A glutamate on one of its helices stood out on the target, a DGC domain protein from Acetobacterium: in the starting model, both chains of an antibody Fv converged on it. All structures and binding effects here were computed estimates that would need confirming by experiment.

Target: MINNKIGIISCSGEECLGGTISRLAVRKMMEELKPGMVSTLCLPLFIAGDGGEREFAEKYPTIAVDGCSKCCAKRAIVKYSNQVAGSVDVTEIIGEDKALEKPLSTRHLTDEHHEYVNKTAAITCQIFDDILAKQ

Starting Fv: VH: QVQLVQSGAEVKKPGSSVKVSCKASGYTFSLFYIHWVRQAPGQGLEWMGWIEVGDGETQYNEKFKGRVTITADKSTSTAYMELSSLRSEDTAVYYCARGKHTLWYWGQGTTVTVSS VL: DIQMTQSPSSLSASVGDRVTITCKASQNIINKLAWYQQKPGKAPKSLISSAVVLQSGVPSRFSGSGSGTDFTLTISSLQPEDFATYFCQQHYTEERTFGQGTKVEIK

Modelled complex:
Amino acid sequence: MINNKIGIISCSGEECLGGTISRLAVRKMMEELKPGMVSTLCLPLFIAGDGGEREFAEKYPTIAVDGCSKCCAKRAIVKYSNQVAGSVDVTEIIGEDKALEKPLSTRHLTDEHHEYVNKTAAITCQIFDDILAKQ
Amino acid sequence: QVQLVQSGAEVKKPGSSVKVSCKASGYTFSLFYIHWVRQAPGQGLEWMGWIEVGDGETQYNEKFKGRVTITADKSTSTAYMELSSLRSEDTAVYYCARGKHTLWYWGQGTTVTVSS
Amino acid sequence: DIQMTQSPSSLSASVGDRVTITCKASQNIINKLAWYQQKPGKAPKSLISSAVVLQSGVPSRFSGSGSGTDFTLTISSLQPEDFATYFCQQHYTEERTFGQGTKVEIK
Repeated sequence: MINNKIGIISCSGEECLGGTISRLAVRKMMEELKPGMVSTLCLPLFIAGDGGEREFAEKYPTIAVDGCSKCCAKRAIVKYSNQVAGSVDVTEIIGEDKALEKPLSTRHLTDEHHEYVNKTAAITCQIFDDILAKQ
Repeated sequence: QVQLVQSGAEVKKPGSSVKVSCKASGYTFSLFYIHWVRQAPGQGLEWMGWIEVGDGETQYNEKFKGRVTITADKSTSTAYMELSSLRSEDTAVYYCARGKHTLWYWGQGTTVTVSS
Repeated sequence: DIQMTQSPSSLSASVGDRVTITCKASQNIINKLAWYQQKPGKAPKSLISSAVVLQSGVPSRFSGSGSGTDFTLTISSLQPEDFATYFCQQHYTEERTFGQGTKVEIK
């Protein structure tokens, strides 16, 4: 049972490794680190103007997990809803150049890629815990 | 392979302007931010501003109060920092650096000396 | 403006020593802090991002810790090539600020 609502929006880009890392990190949070506690929001729907997604981020603390320095998820939340409650930029974890590499198929990710996912998820989880402690 | 190569040293008189260039290579220039950071002799690092090369948006340190202008020329992959109304305390090494948050790559620095 | 205060301003240590440098922010910056190394006559080099993330190619003897207002850079076993000045930098606000630097000298 979830009484605290905290949103996460990840990068929707398919052309770069940073996008893949961001989505897999949020998936790890949903399934492993914070089961039943995470509300994921759809960035394409958010940008297209969906009232439900935008109203959620306006009302509840929402974290952006961005795959590159363009920070599309952060920009969308700030532009259309509210201040971000937290921001994770994968480039701060794996570097700007590595984040722009083309990803391998998710069936062929290397041990290094999984370490990137683990580090990103850990940092996102710390931010999530800090937000939760303040509620 | 990422390189930021800056223009050469300059000696300027008080009241004049200086424009330092930063030529980028080894990456797609328009996808990244360029910052300018200076270091006076024997002093620490002082952030001057950044440009988001792709859309031309800038932010500046208020200390410089309209004396600094940061621009980029995508056709030549070159960023510029122009500092006007120079004073003796503007004597410093000026660095360009690539990064949105952490400054991952740095130019070699350009010494600007302001003296009579 | 967020003020970043480093301590000590300088220190001398022997090869093999554990070195600790602190950085205090004037307000909560969460984990929005980077560490840089600068050798004399050279541009700075990034060591650590997000307070704790070691950059690729940086020796594992370097580590970062802390969150909120208090941050630490640790060199577990000082080497001769670690003689340099170290800076912290916050990016919590759009207006970046650096600490004043810590000079590490090897005896």

Numbering ran sequentially along each chain. Binder residues are marked VH or VL, and unmarked ones belong to the target. That glutamate was Glu92, with Asp89, Glu96 and Asp97 completing an acidic patch that faced CDR-H3. Each variant was built on, and compared with, the best design so far, the incumbent.

The first variant combined VH Tyr33Asn and VH Thr102Trp. The tyrosine in CDR-H1 had grazed Ser69 and Arg75, while the threonine in CDR-H3 had hydrogen-bonded to Glu92 through both backbone and side chain. Edited this way, the binder was predicted to bind far less strongly. No reliable pose emerged. Replacing a small hydroxyl-bearing residue with an indole may have crowded Glu92, though the tyrosine's loss could also have mattered.

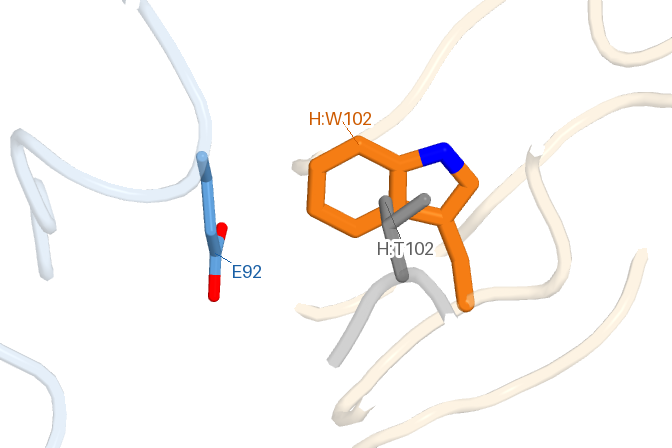
VH Thr102Trp beside Glu92, with the old side chain gray, the new one orange and target residues blue. Each close-up shows one of several predicted models, with close polar atoms joined by dashes; the text counts only contacts that most of the models share.

Next came VH Arg98His with VH Trp104Leu, both in CDR-H3. The arginine had formed salt bridges with Glu96 and Asp97, and the tryptophan had rested against Glu92, Gly95 and Glu96. Predicted binding went sharply down against the incumbent, and the complex could not be placed with confidence. Histidine, shorter and mostly neutral, was probably a poor partner for those carboxylates, and leucine offered no flat ring to the helix.

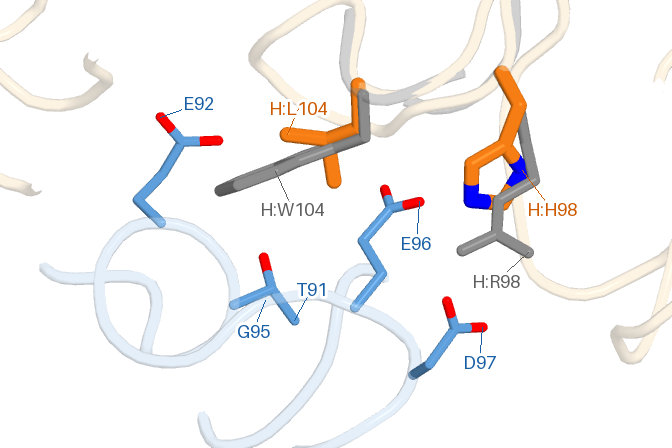
VH Trp104Leu and VH Arg98His near Glu92, Glu96 and Asp97, overlaid on the earlier pose.

VH Phe32Val was paired with VL Ser50Met. The CDR-H1 phenylalanine had leaned on Glu96 and Leu100, and the CDR-L2 serine had just brushed Glu92. The pair greatly weakened predicted binding, leaving no trustworthy model of the interface. Valine may have been too short to reach the helix, but its effect could not be separated from the methionine's.

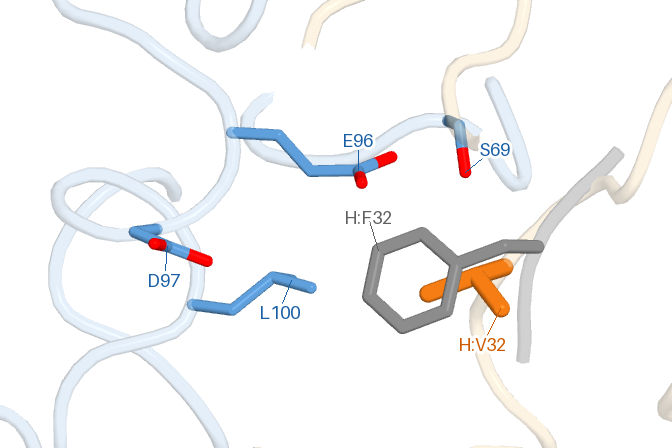
VH Phe32Val near Glu96, Asp97 and Leu100.

Another variant brought in VH Glu57Asp and VL Lys32Ser. The CDR-H2 glutamate had no lasting target contact, while the CDR-L1 lysine had hydrogen-bonded to the backbone of Ser87, on a strand. Carrying both, the binder formed a stronger predicted interaction and became the incumbent. Neither new residue touched the target consistently, so the contacts did not explain the gain. The lysine's hydrogen bond was apparently dispensable.

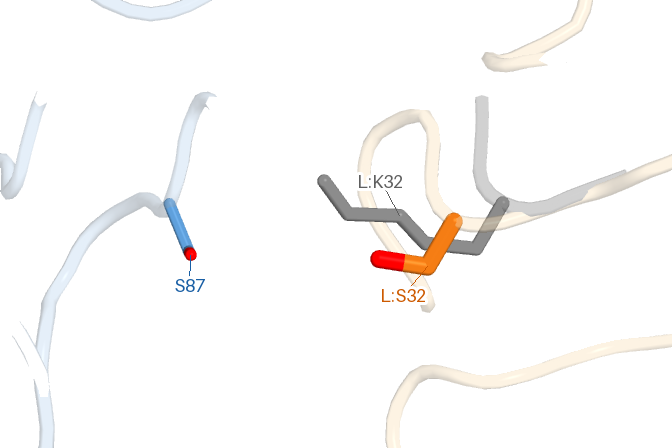
VL Lys32Ser beside Ser87.

VH Gly99Thr and VL Val53Trp followed. The glycine in CDR-H3 had lightly touched Glu96, and the valine in CDR-L2 had sat against Ile93. This variant showed much reduced predicted binding, with no dependable pose. Both mutations added bulk near the same helix, so crowding was plausible, and losing glycine's backbone freedom could also have distorted CDR-H3.

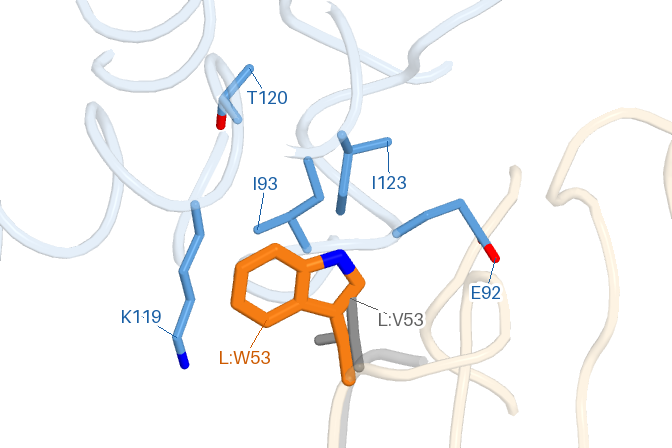
VL Val53Trp near Ile93, Lys119 and Ile123, overlaid on the earlier pose.

The next variant carried VH His101Lys and VH Trp104Gly. The histidine had hydrogen-bonded to Asp89 and lain against it and Glu92, while the tryptophan covered Glu92 and Glu96. With these mutations, the binder was expected to bind less strongly. The lysine formed salt bridges with Asp89 and Glu92, but the glycine made no stable contact and the pose shifted. CDR-L1 gained contacts with Val84, Ala85 and Ser87, while the VH Glu52–Lys70 and VH Arg98–Glu96 salt bridges and VH Phe32's contact with Leu100 disappeared. The new charge pairing seemingly could not offset the missing ring and the displacement.

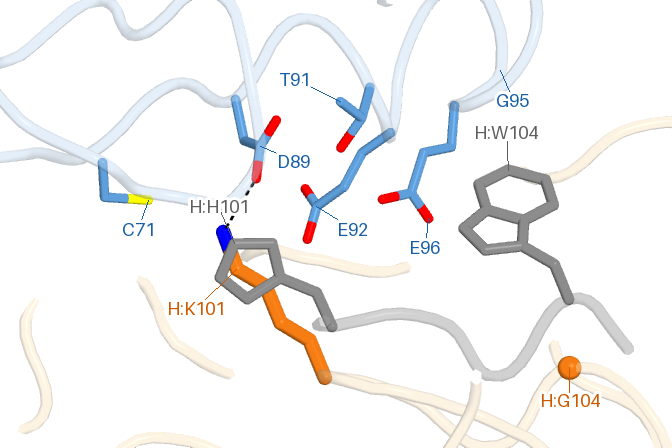
VH His101Lys and VH Trp104Gly near Asp89, Glu92 and Glu96.

Then came VH Glu52Gln and VL Val53Ile. The CDR-H2 glutamate had formed a salt bridge with Lys70, in a target loop, and the valine had contacted Ile93. Modelled binding fell far below the incumbent's. The glutamine no longer engaged the target, whereas the isoleucine kept Ile93 and also reached Ile123. Neutralizing Lys70's partner was the likelier cause, although the two mutations were not tested apart.

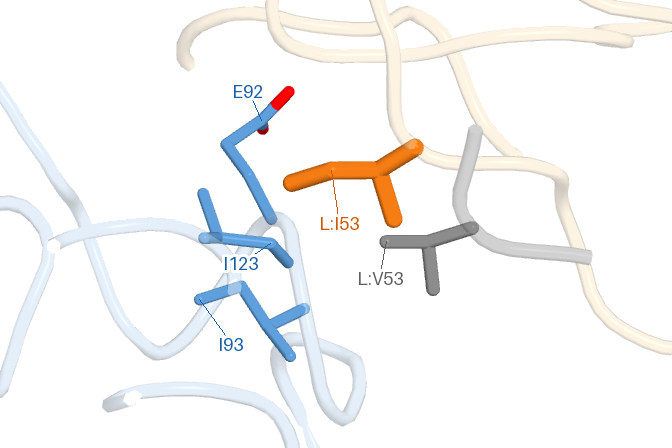
VL Val53Ile near Glu92, Ile93 and Ile123.

VH Lys100Tyr and VH Thr102His both altered CDR-H3. The lysine had lain along Ser69 and hydrogen-bonded to its backbone, with its own backbone bonded to Glu96. The threonine had held Glu92 through backbone and side chain. Together the mutations weakened predicted binding. The tyrosine kept the Ser69 packing and the Glu96 bond but lost the bond to Ser69, and the histidine kept only a side-chain bond to Glu92. Nearby contacts rearranged, with VH Tyr105 letting go of Asp97. Larger rings probably fitted this hydrogen-bond network less well, and the loop had also lost a positive charge.

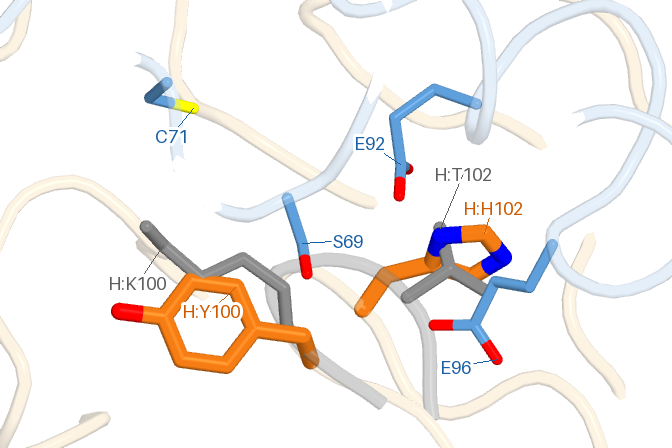
VH Lys100Tyr and VH Thr102His near Ser69, Glu92 and Glu96.

VH Phe32Trp arrived with VL Ser50Ala, replacing the ring against Glu96 and Leu100 and the serine at the fringe of Glu92. Carrying these, the binder formed a far weaker predicted interaction than the incumbent, and its placement was uncertain. The indole may have been too large for that spot, though removing the serine hydroxyl could have contributed.

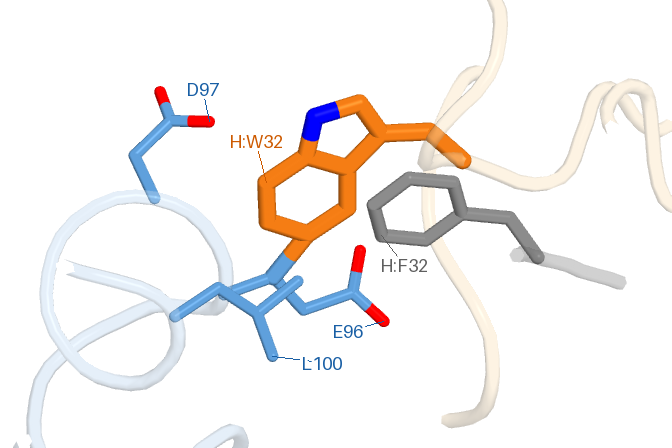
VH Phe32Trp near Glu96, Asp97 and Leu100.

The following variant joined VH Trp104Phe to VL Val52Ile. The tryptophan had rested on Glu92 and Glu96, and the CDR-L2 valine had no persistent target contact. It showed improved predicted binding and became the incumbent. The phenylalanine preserved the contacts with both glutamates, while the isoleucine reached Ile123 and Gln126 on another helix. VH Leu31 met Leu100, VL Ile30 met Val84 and VL Asn31 bonded to the Ser87 backbone, although VH Tyr105 lost its bond to Asp97. Keeping an aromatic ring while widening the nonpolar contact plausibly helped.

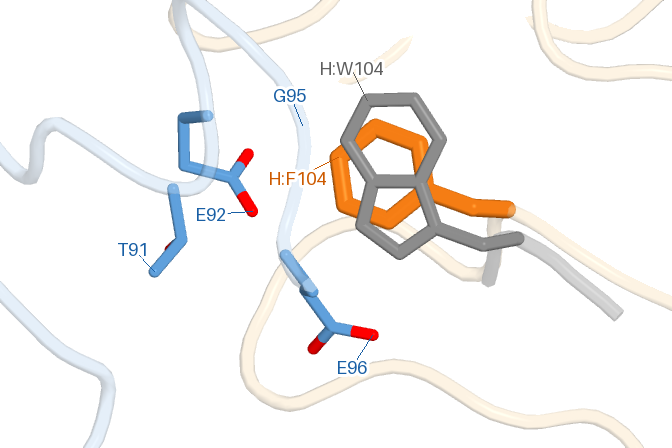
VH Trp104Phe near Glu92, Gly95 and Glu96.

VL Ile30Leu was tried with VL Ser49Leu. The CDR-L1 isoleucine had nestled against Val84 and Ala85, and the framework serine had sat against Glu92, hydrogen-bonded to its backbone. So edited, the binder was predicted to bind much less strongly, and no convincing pose was found. Leucine in place of the serine offered no hydroxyl and more bulk beside Glu92, making it a likelier culprit than the conservative isoleucine swap.

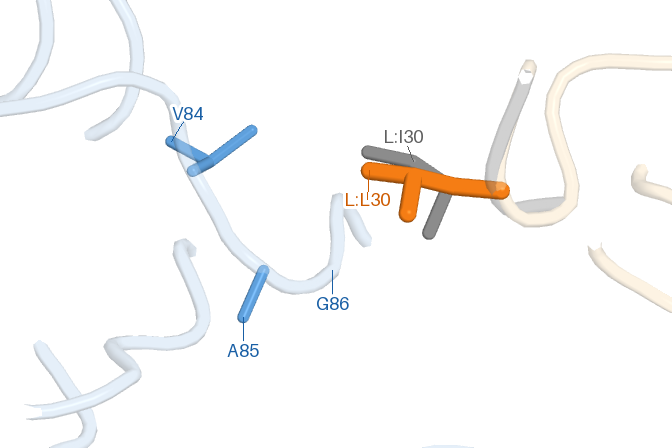
VL Ile30Leu near Val84, Ala85 and Gly86, overlaid on the earlier pose.

VH His101Asn and VL Ser50Phe came next. The histidine had bonded to Asp89 and touched Glu92, which the serine only skimmed. Predicted binding was about flat, and the incumbent stayed. The asparagine kept Glu92 but lost Asp89, while the phenylalanine spread across Val88, Glu92, Ile123 and Ile127. Light-chain contacts with Val84, Ser87 and Gln126 dropped away. Gains and losses may have cancelled, and there was evidently room for a ring at VL 50.

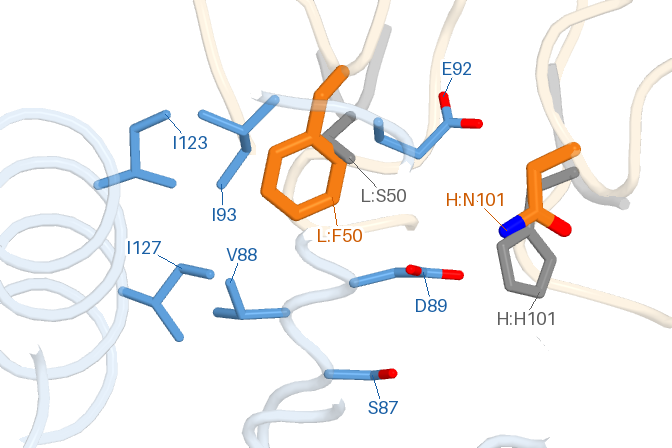
VL Ser50Phe and VH His101Asn near Val88, Asp89, Glu92, Ile123 and Ile127.

VH Phe32His was combined with VL Ser32Leu. The phenylalanine had lain against Glu96 and Leu100, and the serine had made no regular contact. The pair strengthened predicted binding, giving a new incumbent. The histidine only grazed Glu96, Asp97 and Leu100, while the leucine settled against Ser87 and VL Ile30 extended to Gly86. Better coverage of that strand may have helped, as may a polar ring beside the acids. Close phenylalanine packing was therefore not essential, so its loss alone hardly explained the earlier valine and tryptophan results.

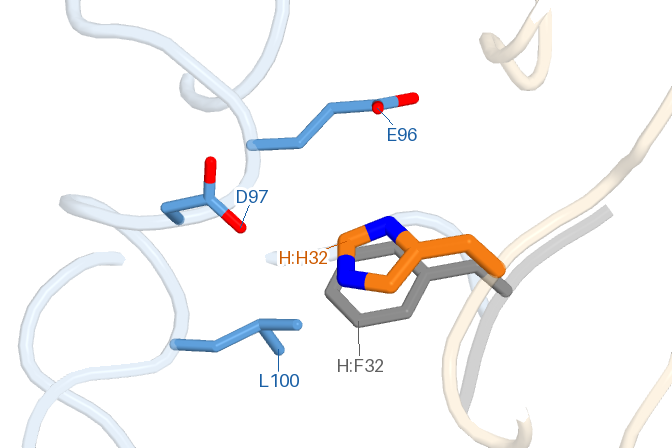
VH Phe32His near Glu96, Asp97 and Leu100.

VH Arg98Lys and VH Gly99Leu replaced the arginine bridging Glu96 and Asp97 and the glycine just touching Glu96. Carrying them, the binder formed a much weaker predicted interaction, with no credible pose. Lysine kept the charge but may have lacked the guanidinium's ability to span both acids, and leucine, like threonine earlier, may have strained or crowded the loop.

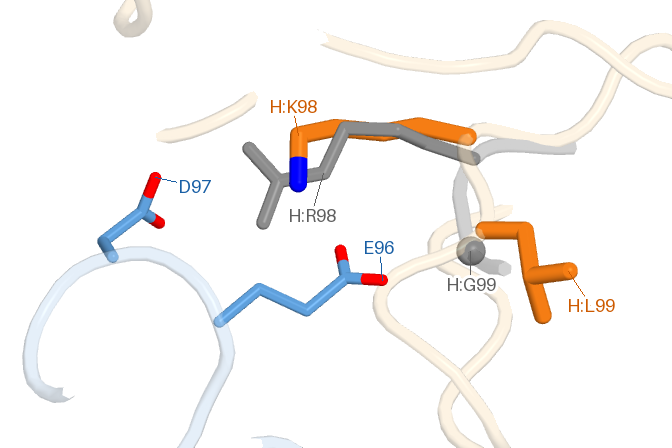
VH Arg98Lys and VH Gly99Leu near Glu96 and Asp97, overlaid on the earlier pose.

The best design overall carried VH Phe32His, VH Glu57Asp, VH Trp104Phe, VL Val52Ile and VL Lys32Leu, the last reached by way of serine. It was predicted to bind far better than the start, with a confidently modelled interface.

Final Fv: VH: QVQLVQSGAEVKKPGSSVKVSCKASGYTFSLHYIHWVRQAPGQGLEWMGWIEVGDGDTQYNEKFKGRVTITADKSTSTAYMELSSLRSEDTAVYYCARGKHTLFYWGQGTTVTVSS VL: DIQMTQSPSSLSASVGDRVTITCKASQNIINLLAWYQQKPGKAPKSLISSAIVLQSGVPSRFSGSGSGTDFTLTISSLQPEDFATYFCQQHYTEERTFGQGTKVEIK

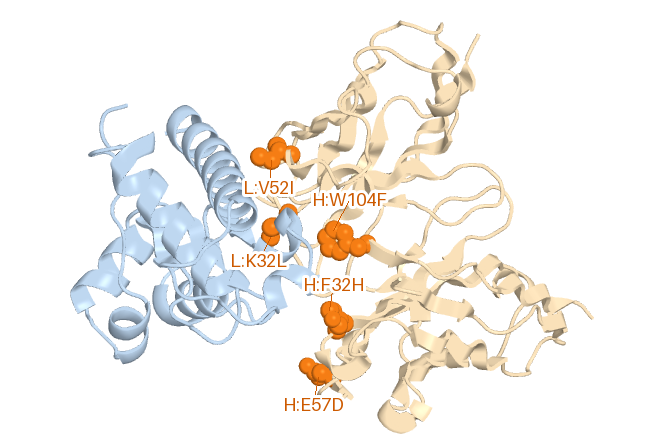
The final complex, with the target pale blue, the binder pale orange and side chains that differ from the start as orange spheres.

Because mutations always came in pairs, the lessons for single positions remained inferences. At the acidic patch, the predictions favored arginine at VH 98 for Glu96 and Asp97, glycine at VH 99, and an aromatic ring at VH 104. Glu92 was best met by the small hydroxyl residues VH Thr102 and VL Ser49, with VH His101 reaching Asp89. The neighboring target loop suited VH Lys100 at Ser69 and a negative charge at VH 52 for Lys70.

Around that polar core, the predictions favored aliphatic side chains: VL Ile30 and VL Leu32 along Val84 to Ser87, and VL Ile52 and VL Val53 against Ile93, Ile123 and Gln126. VH 32 suited a medium-sized ring, histidine or phenylalanine. They argued against giving up the salt bridges, removing the ring at VH 104, or adding bulk at VH 99, VH 102, VL 49 or VL 53.